Scientist: This site mixes acidic loop residues with exposed proline, valine and tryptophan, so a binder must cover nonpolar surface without stranding charges away from water. The target is methylated-DNA--protein-cysteine methyltransferase from Arachidicoccus soli.

Target sequence: MIFRRKQSNIAFSKKSSISRYYITFTKDTMLYYSYIETPVGLMQIEANEVATTSILFVDEKEDDIEESSLTKMAAKQLNEYFDKKRKSFNIPLAIDGSAFQQSVWEHVEGIPFGKTATYLHVSKQLNNAGSVRAVGAANGKNRFAIVIPCHRVIAANGGLTGYAWGLWRKEWLLQHEGVIKQTKLFD

Starting nanobody: QVQLQESGGGLVQAGGSLRLSCAASGTTISNYPNGWYRQAPGKEREFVATITKSGNRFYADSVKGRFTISRDNAKNTVYLQMNSLKPEDTAVYYCAVFGNGPDSSEYWGQGTQVTVSS

This is the structural model for those sequences.
């Protein structure tokens, strides 16, 4: 199996001077991978030459992969997060999603370590209080586990409701960040 | 049907040891992360230990150096060896097997009581 994978149909435009890239045009490129073992499973970091393209929980490593400075840097920052030595990330991201999804993820990215926001709060920041379900759906399409912190978005009653990588991971991450301190029984 | 059955809990004096077992049926636990969690009365459920698919092991700070998670794939069983027990370790201990993805199955045992007397 070829471990360097061309990522066809990706073009980047930088939205601002911040470390975020948006896919607007297509171009062949090389893909690089790093993996980390965490208390909540194996994570795969995927990047092209300019930005991280995904951070996902996976079942197993791919064979014959090549690392890059970007994937190693992202891996280091995630390891520091799990070691309680890092609370925020400086990782260039290649964002691929609808305008609405990008707006949701931009607001979610602003939620600090150890804090939460409700789906309703995020919906209100987007001038659409009726889109709580749509905010949840956008969070379900997040390709950047932890770095875009959709685990920090909860229901108004404190319920966790959903997470793209399973509620047990969401609960673990919130406890790790010091959020869940109240007595709760299993559902 | 997936079933998890804990055993090995009980009353023990501080400084003592217990070994918890969690026998699984209806799934192959070595395909997934396996974990131990605990819940004391009036407190939230807290993480104790995880063993990954690859066999890597992680622990809560409060139990590092005292507890060891292990797995016997042939017996489809995960263990928690608990040494140097403290009254603060008193809780119901649950084993768990977790799948991946947004609709991933969570399987929990019924729990086993561990009581550490001073």
């Amino acid at each position: 199996m070829i471990f360097r994978r061309k990522q066809s149909n990706i073009a980047f435009s930088k939205k601002s001077s911040i470390s975020r890239y948006y896919i607007t045009f297509t171009k062949d490129t090389m893909l690089y991978y790093s993996y980390i073992e965490t208390p909540v499973g194996l994570m795969q970091i995927e990047a092209n030459e300019v930005a991280t393209t995904s951070i996902l929980f996976v079942d197993e490593k791919e064979d014959d992969i090549e690392e890059s400075s970007l994937t190693k840097m992202a891996a280091k920052q995630l390891n520091e997060y799990f070691d309680k030595k890092r609370k925020s990330f400086n990782i260039p991201l290649a964002i691929d999603g609808s305008a609405f999804q990008q707006s949701v993820w931009e607001h979610v990215e602003g939620i600090p370590f150890g804090k939460t926001a409700t789906y309703l709060h995020v919906s209100k920041q987007l001038n659409n209080a009726g889109s709580v379900r749509a905010v949840g759906a956008a969070n379900g399409k997040n390709r950047f586990a932890i770095v875009i912190p959709c685990h920090r978005v909860i229901a108004a009653n404190g319920g966790l409701t959903g997470y793209a990588w399973g509620l047990w991971r969401k609960e673990w991450l919130l406890q790790h960040e010091g959020v869940i301190k109240q007595t709760k029984l299993f559902d | 049907q997936v079933q998890l059955q804990e055993s090995g809990g009980g009353l023990v004096q501080a400084g003592g040891s217990l070994r918890l077992s969690c026998a699984a049926s209806g799934t192959t636990i070595s395909n997934y992360p396996n974990g131990w969690y605990r819940q004391a009365p009036g407190k939230e459920r807290e993480f104790v230990a995880t063993i990954t698919k690859s066999g890597n092991r992680f622990y809560a700070d409060s139990v590092k150096g005292r507890f060891t998670i292990s797995r016997d794939n042939a017996k489809n069983t995960v263990y928690l060896q608990m040494n140097s027990l403290k009254p603060e370790d008193t809780a119901v201990y649950y084993c768990a097997v977790f799948g991946n993805g947004p609709d991933s199955s969570e399987y929990w045992g019924q729990g086993t009581q561990v009581t550490v007397s001073s």

How are replacements judged?

Colleague: Every effect rests on how a structure prediction model rates the interface, so structures and outcomes alike are computed, not measured. Each trial is compared with the working design, the best so far. Nanobody numbering is sequential.

Scientist: Take N to Y at position 100, in CDR3. The asparagine rests against target D59 and hydrogen-bonds to both D59 and R169.

Colleague: That is expected to reduce affinity. No reliable binding geometry emerges, perhaps because the ring is too bulky for this polar spot.

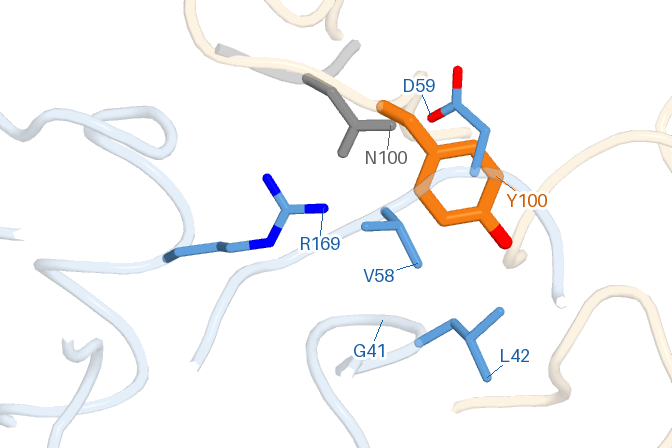
N to Y at position 100, with the old side chain gray, the new one orange, and target G41, L42, V58, D59 and R169 blue. Dashes in these pictures mark polar contacts in a single prediction; the text goes by what most predictions agree on, which may be fewer bonds.

Scientist: What about K to R at position 53, in CDR2? The lysine forms a salt bridge with target E60.

Colleague: Predicted affinity is essentially unchanged, so lysine stays. Arginine hydrogen-bonds to the target's D59 backbone instead, apparently an even trade.

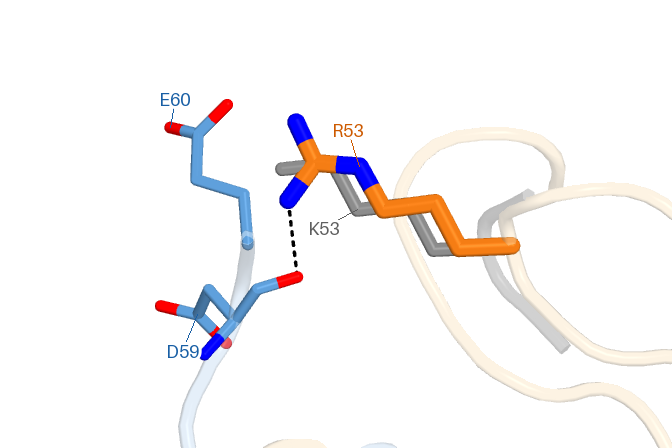
K to R at position 53, with target D59 and E60.

Scientist: And S to K at position 54? This CDR2 serine hydrogen-bonds to target E37.

Colleague: The replacement is expected to reduce affinity. The binder cannot be placed with confidence, so the cause is unclear, but a nearby acid seems no guarantee that lysine will fit.

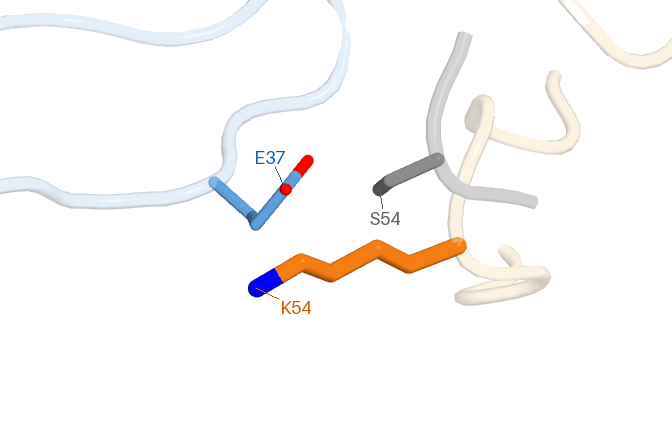
S to K at position 54, with target E37.

Scientist: F58 in CDR2 lies against target E37, T38 and P39. What does F to N at position 58 do?

Colleague: Reduced affinity is expected, and the complex becomes uncertain. A small amide probably cannot cover that stretch as a flat ring does.

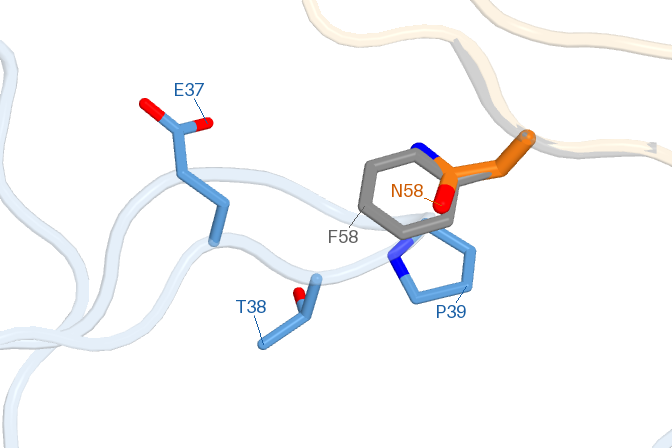
F to N at position 58, laid onto the earlier design's pose, with target E37, T38 and P39.

Scientist: How about S to Y at position 54, again replacing the serine bonded to target E37?

Colleague: This is expected to enhance affinity greatly, and Y54 enters the working design. It lies against target E37 and L42, plausibly burying surface that serine cannot reach. Other contacts shift too: binder K53 trades its E60 salt bridge for a bond to the D59 backbone, and binder G101 gains a backbone bond to target R169 as N100 loses its own bond there.

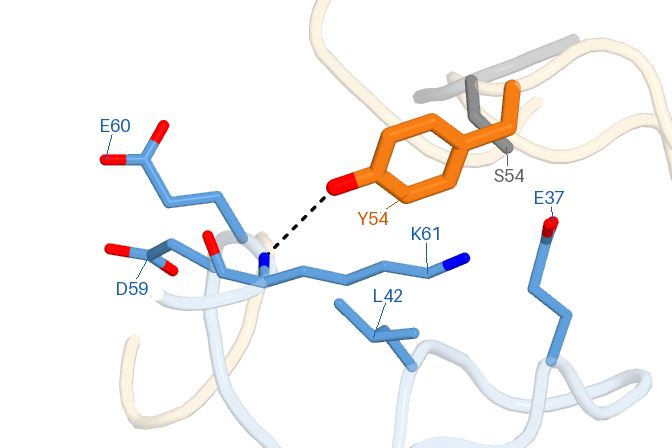
S to Y at position 54, with target E37, L42, D59, E60 and K61.

Scientist: N56 in CDR2 now touches target E37 and hydrogen-bonds to it. What follows from N to K at position 56?

Colleague: It is expected to enhance affinity, so K56 is carried forward. Lysine touches E37 without the hydrogen bond, and binder K53 regains its bridge to target E60. Added positive charge may suit this acidic patch.

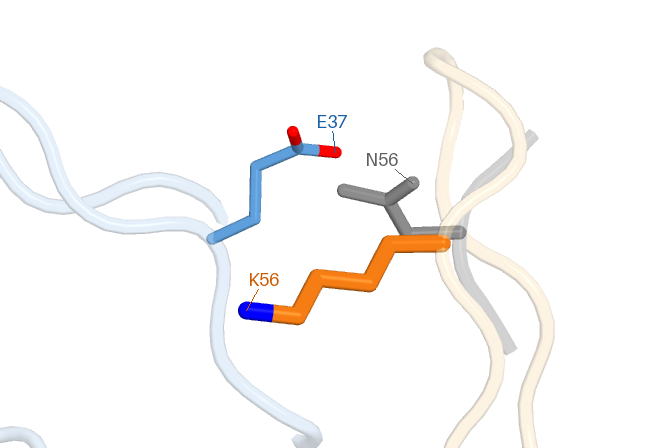
N to K at position 56, with target E37.

Scientist: Consider N to Q at position 100, where asparagine now just rests against target D59.

Colleague: Affinity is expected to fall. Glutamine keeps that contact, and binder E106 gains a bond to target W168, but backbone bonds from binder G101 to target R169 and binder F47 to target Q175 disappear. The extra length may displace the loop.

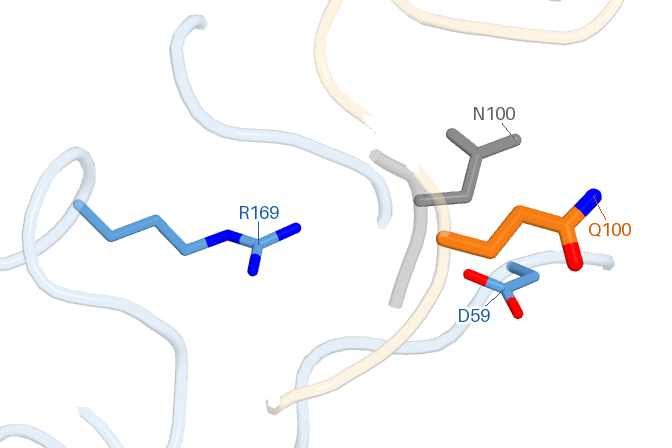
N to Q at position 100, with target D59 and R169.

Scientist: And G to Y at position 99? This CDR3 glycine's backbone hydrogen-bonds to target R169.

Colleague: That is expected to reduce affinity. Tyrosine finds no lasting partner. Binder N100 gains bonds to target D59 and R169 while G101 loses them, suggesting the loop rearranges to accommodate the ring.

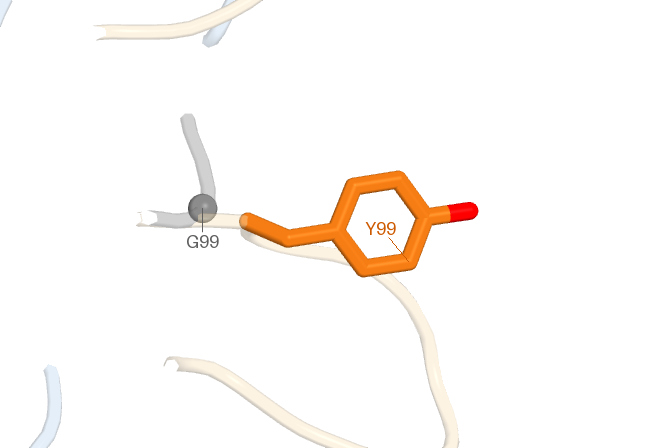
G to Y at position 99, with no target residue close enough to draw.

Scientist: What of K to T at position 53, where lysine again pairs with target E60?

Colleague: A large reduction in affinity is expected. Threonine makes no consistent target contact. Since arginine is tolerated, reach and positive charge probably matter more than one particular salt bridge.

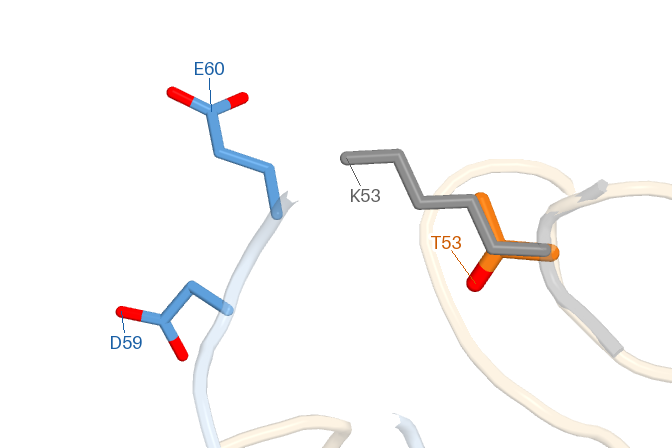
K to T at position 53, with target D59 and E60.

Scientist: T52 in CDR2 hydrogen-bonds to target E37. How does T to I at position 52 fare?

Colleague: It is expected to reduce affinity sharply. Isoleucine touches E37 but has no hydroxyl, likely leaving the carboxylate partly buried and short of a partner.

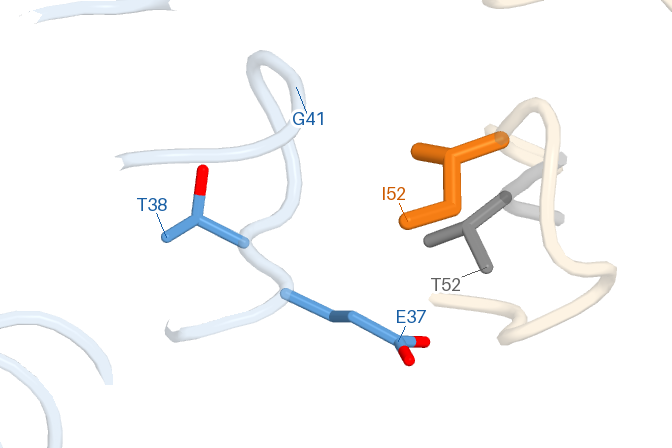
T to I at position 52, with target E37, T38 and G41.

Scientist: Take G to N at position 101, in CDR3. The glycine's backbone bonds to target D59 and R169.

Colleague: Expected affinity drops steeply. Asparagine only grazes D59, and new contacts from binder P102 to target A164 and W165 do not compensate. Those bonds may require a close approach or backbone shape that glycine allows.

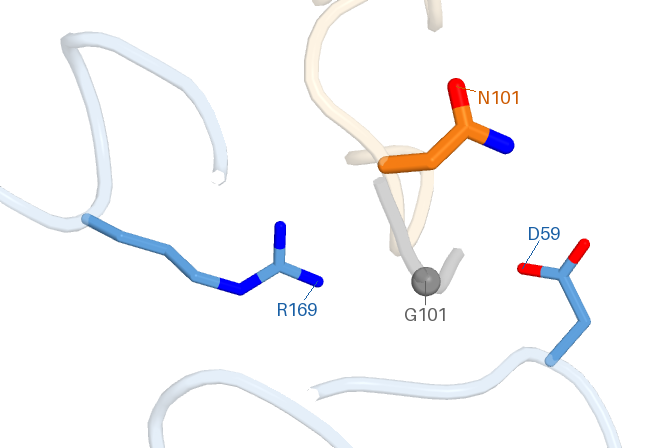
G to N at position 101, the old binder laid onto the new pose, with target D59 and R169.

Scientist: What about T to R at position 50? This CDR2 threonine sits against target P39.

Colleague: That is expected to reduce affinity greatly. There is no dependable complex to inspect, though arginine may simply be too long for the space.

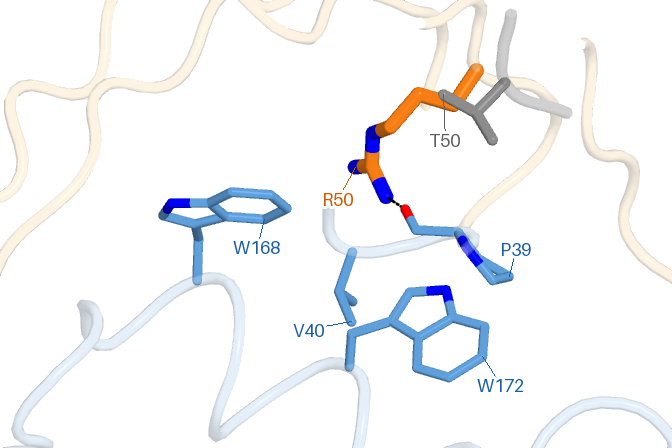
T to R at position 50, with target P39, V40, W168 and W172.

Scientist: And P to L at position 33, in CDR1? The proline has no stable target contact.

Colleague: This is expected to enhance affinity strongly, and L33 joins the working design. Leucine nestles against target V40 and W168, probably filling a nonpolar gap. Binder T50 also switches from resting on target P39 to hydrogen-bonding with its backbone.

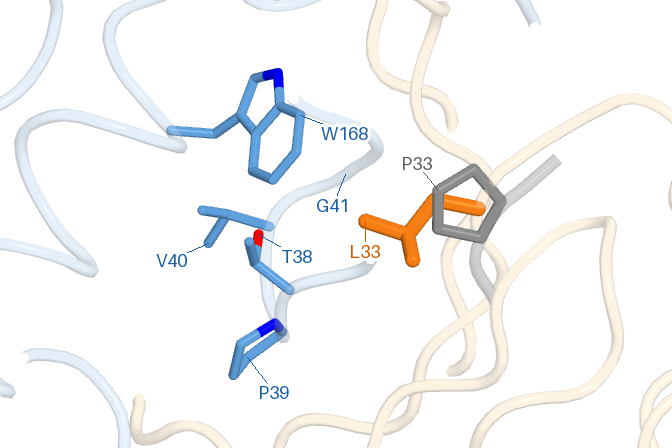
P to L at position 33, with target T38, P39, V40, G41 and W168.

Scientist: How about F to R at position 58, where the ring still covers target E37, T38 and P39?

Colleague: Much lower affinity is expected, with no trustworthy placement of the binder. Together with the asparagine trial, this suggests the spot prefers a nonpolar face despite the nearby acid.

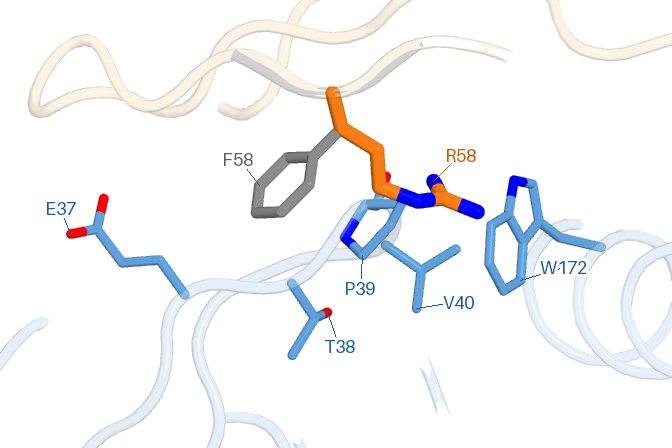
F to R at position 58, laid onto the earlier design's pose, with target E37, T38, P39, V40 and W172.

Scientist: D103 in CDR3 only brushes target R169. What does D to R at position 103 do?

Colleague: It is expected to reduce affinity. Arginine settles on no target residue. The contacts explain little, though repulsion from R169 is possible.

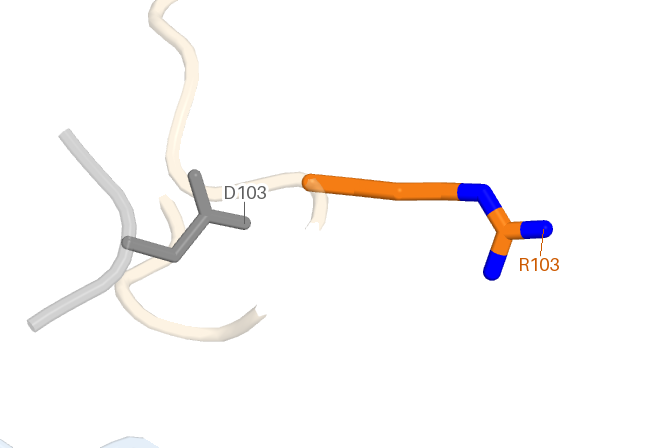
D to R at position 103, the old binder laid onto the new pose, with no target residue close enough to draw.

Scientist: And N to K at position 100, where asparagine still rests against target D59?

Colleague: That is expected to reduce affinity markedly. Lysine keeps the contact and adds a hydrogen bond to D59 through its own backbone, while binder K53 loses its bond to D59. That hardly explains so large a drop, but all three replacements here are bigger than asparagine, so room may be limited.

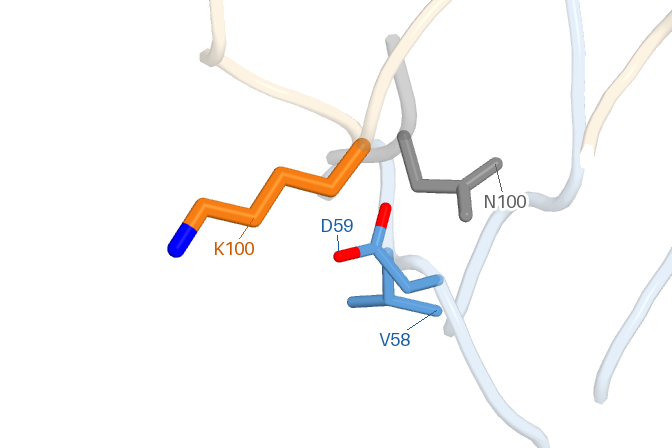
N to K at position 100, with target V58 and D59.

Scientist: Which design comes out best overall?

Colleague: The one carrying P to L at position 33, S to Y at position 54 and N to K at position 56. Together they are expected to enhance affinity greatly over the start, and the interface is confidently predicted.

Final sequence: QVQLQESGGGLVQAGGSLRLSCAASGTTISNYLNGWYRQAPGKEREFVATITKYGKRFYADSVKGRFTISRDNAKNTVYLQMNSLKPEDTAVYYCAVFGNGPDSSEYWGQGTQVTVSS

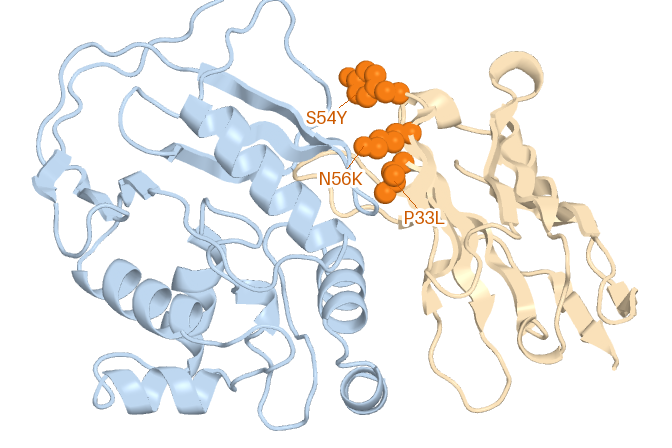
The whole final complex, with the target pale blue, the binder pale orange and side chains that differ from the start as orange spheres.

Scientist: So what does this target want from a binder?

Colleague: The predictions favor nonpolar cover: binder L33 on target V40 and W168, an aromatic ring at 54 against E37 and L42, and another at 58 over E37 to P39. For the target's acids, they favor a hydroxyl at binder position 52, a long positive side chain at 53 and lysine at 56. Binder F47 and F98 also cover target W172 and W168, and binder R45 pairs with target E171, though no trial tests them.

The predictions also favor keeping the binder's compact T50 and N100, its glycines at 99 and 101, and D103. They argue against enlarging those residues, or adding positive charge merely because an acid is nearby, as at 54, 58 and 100.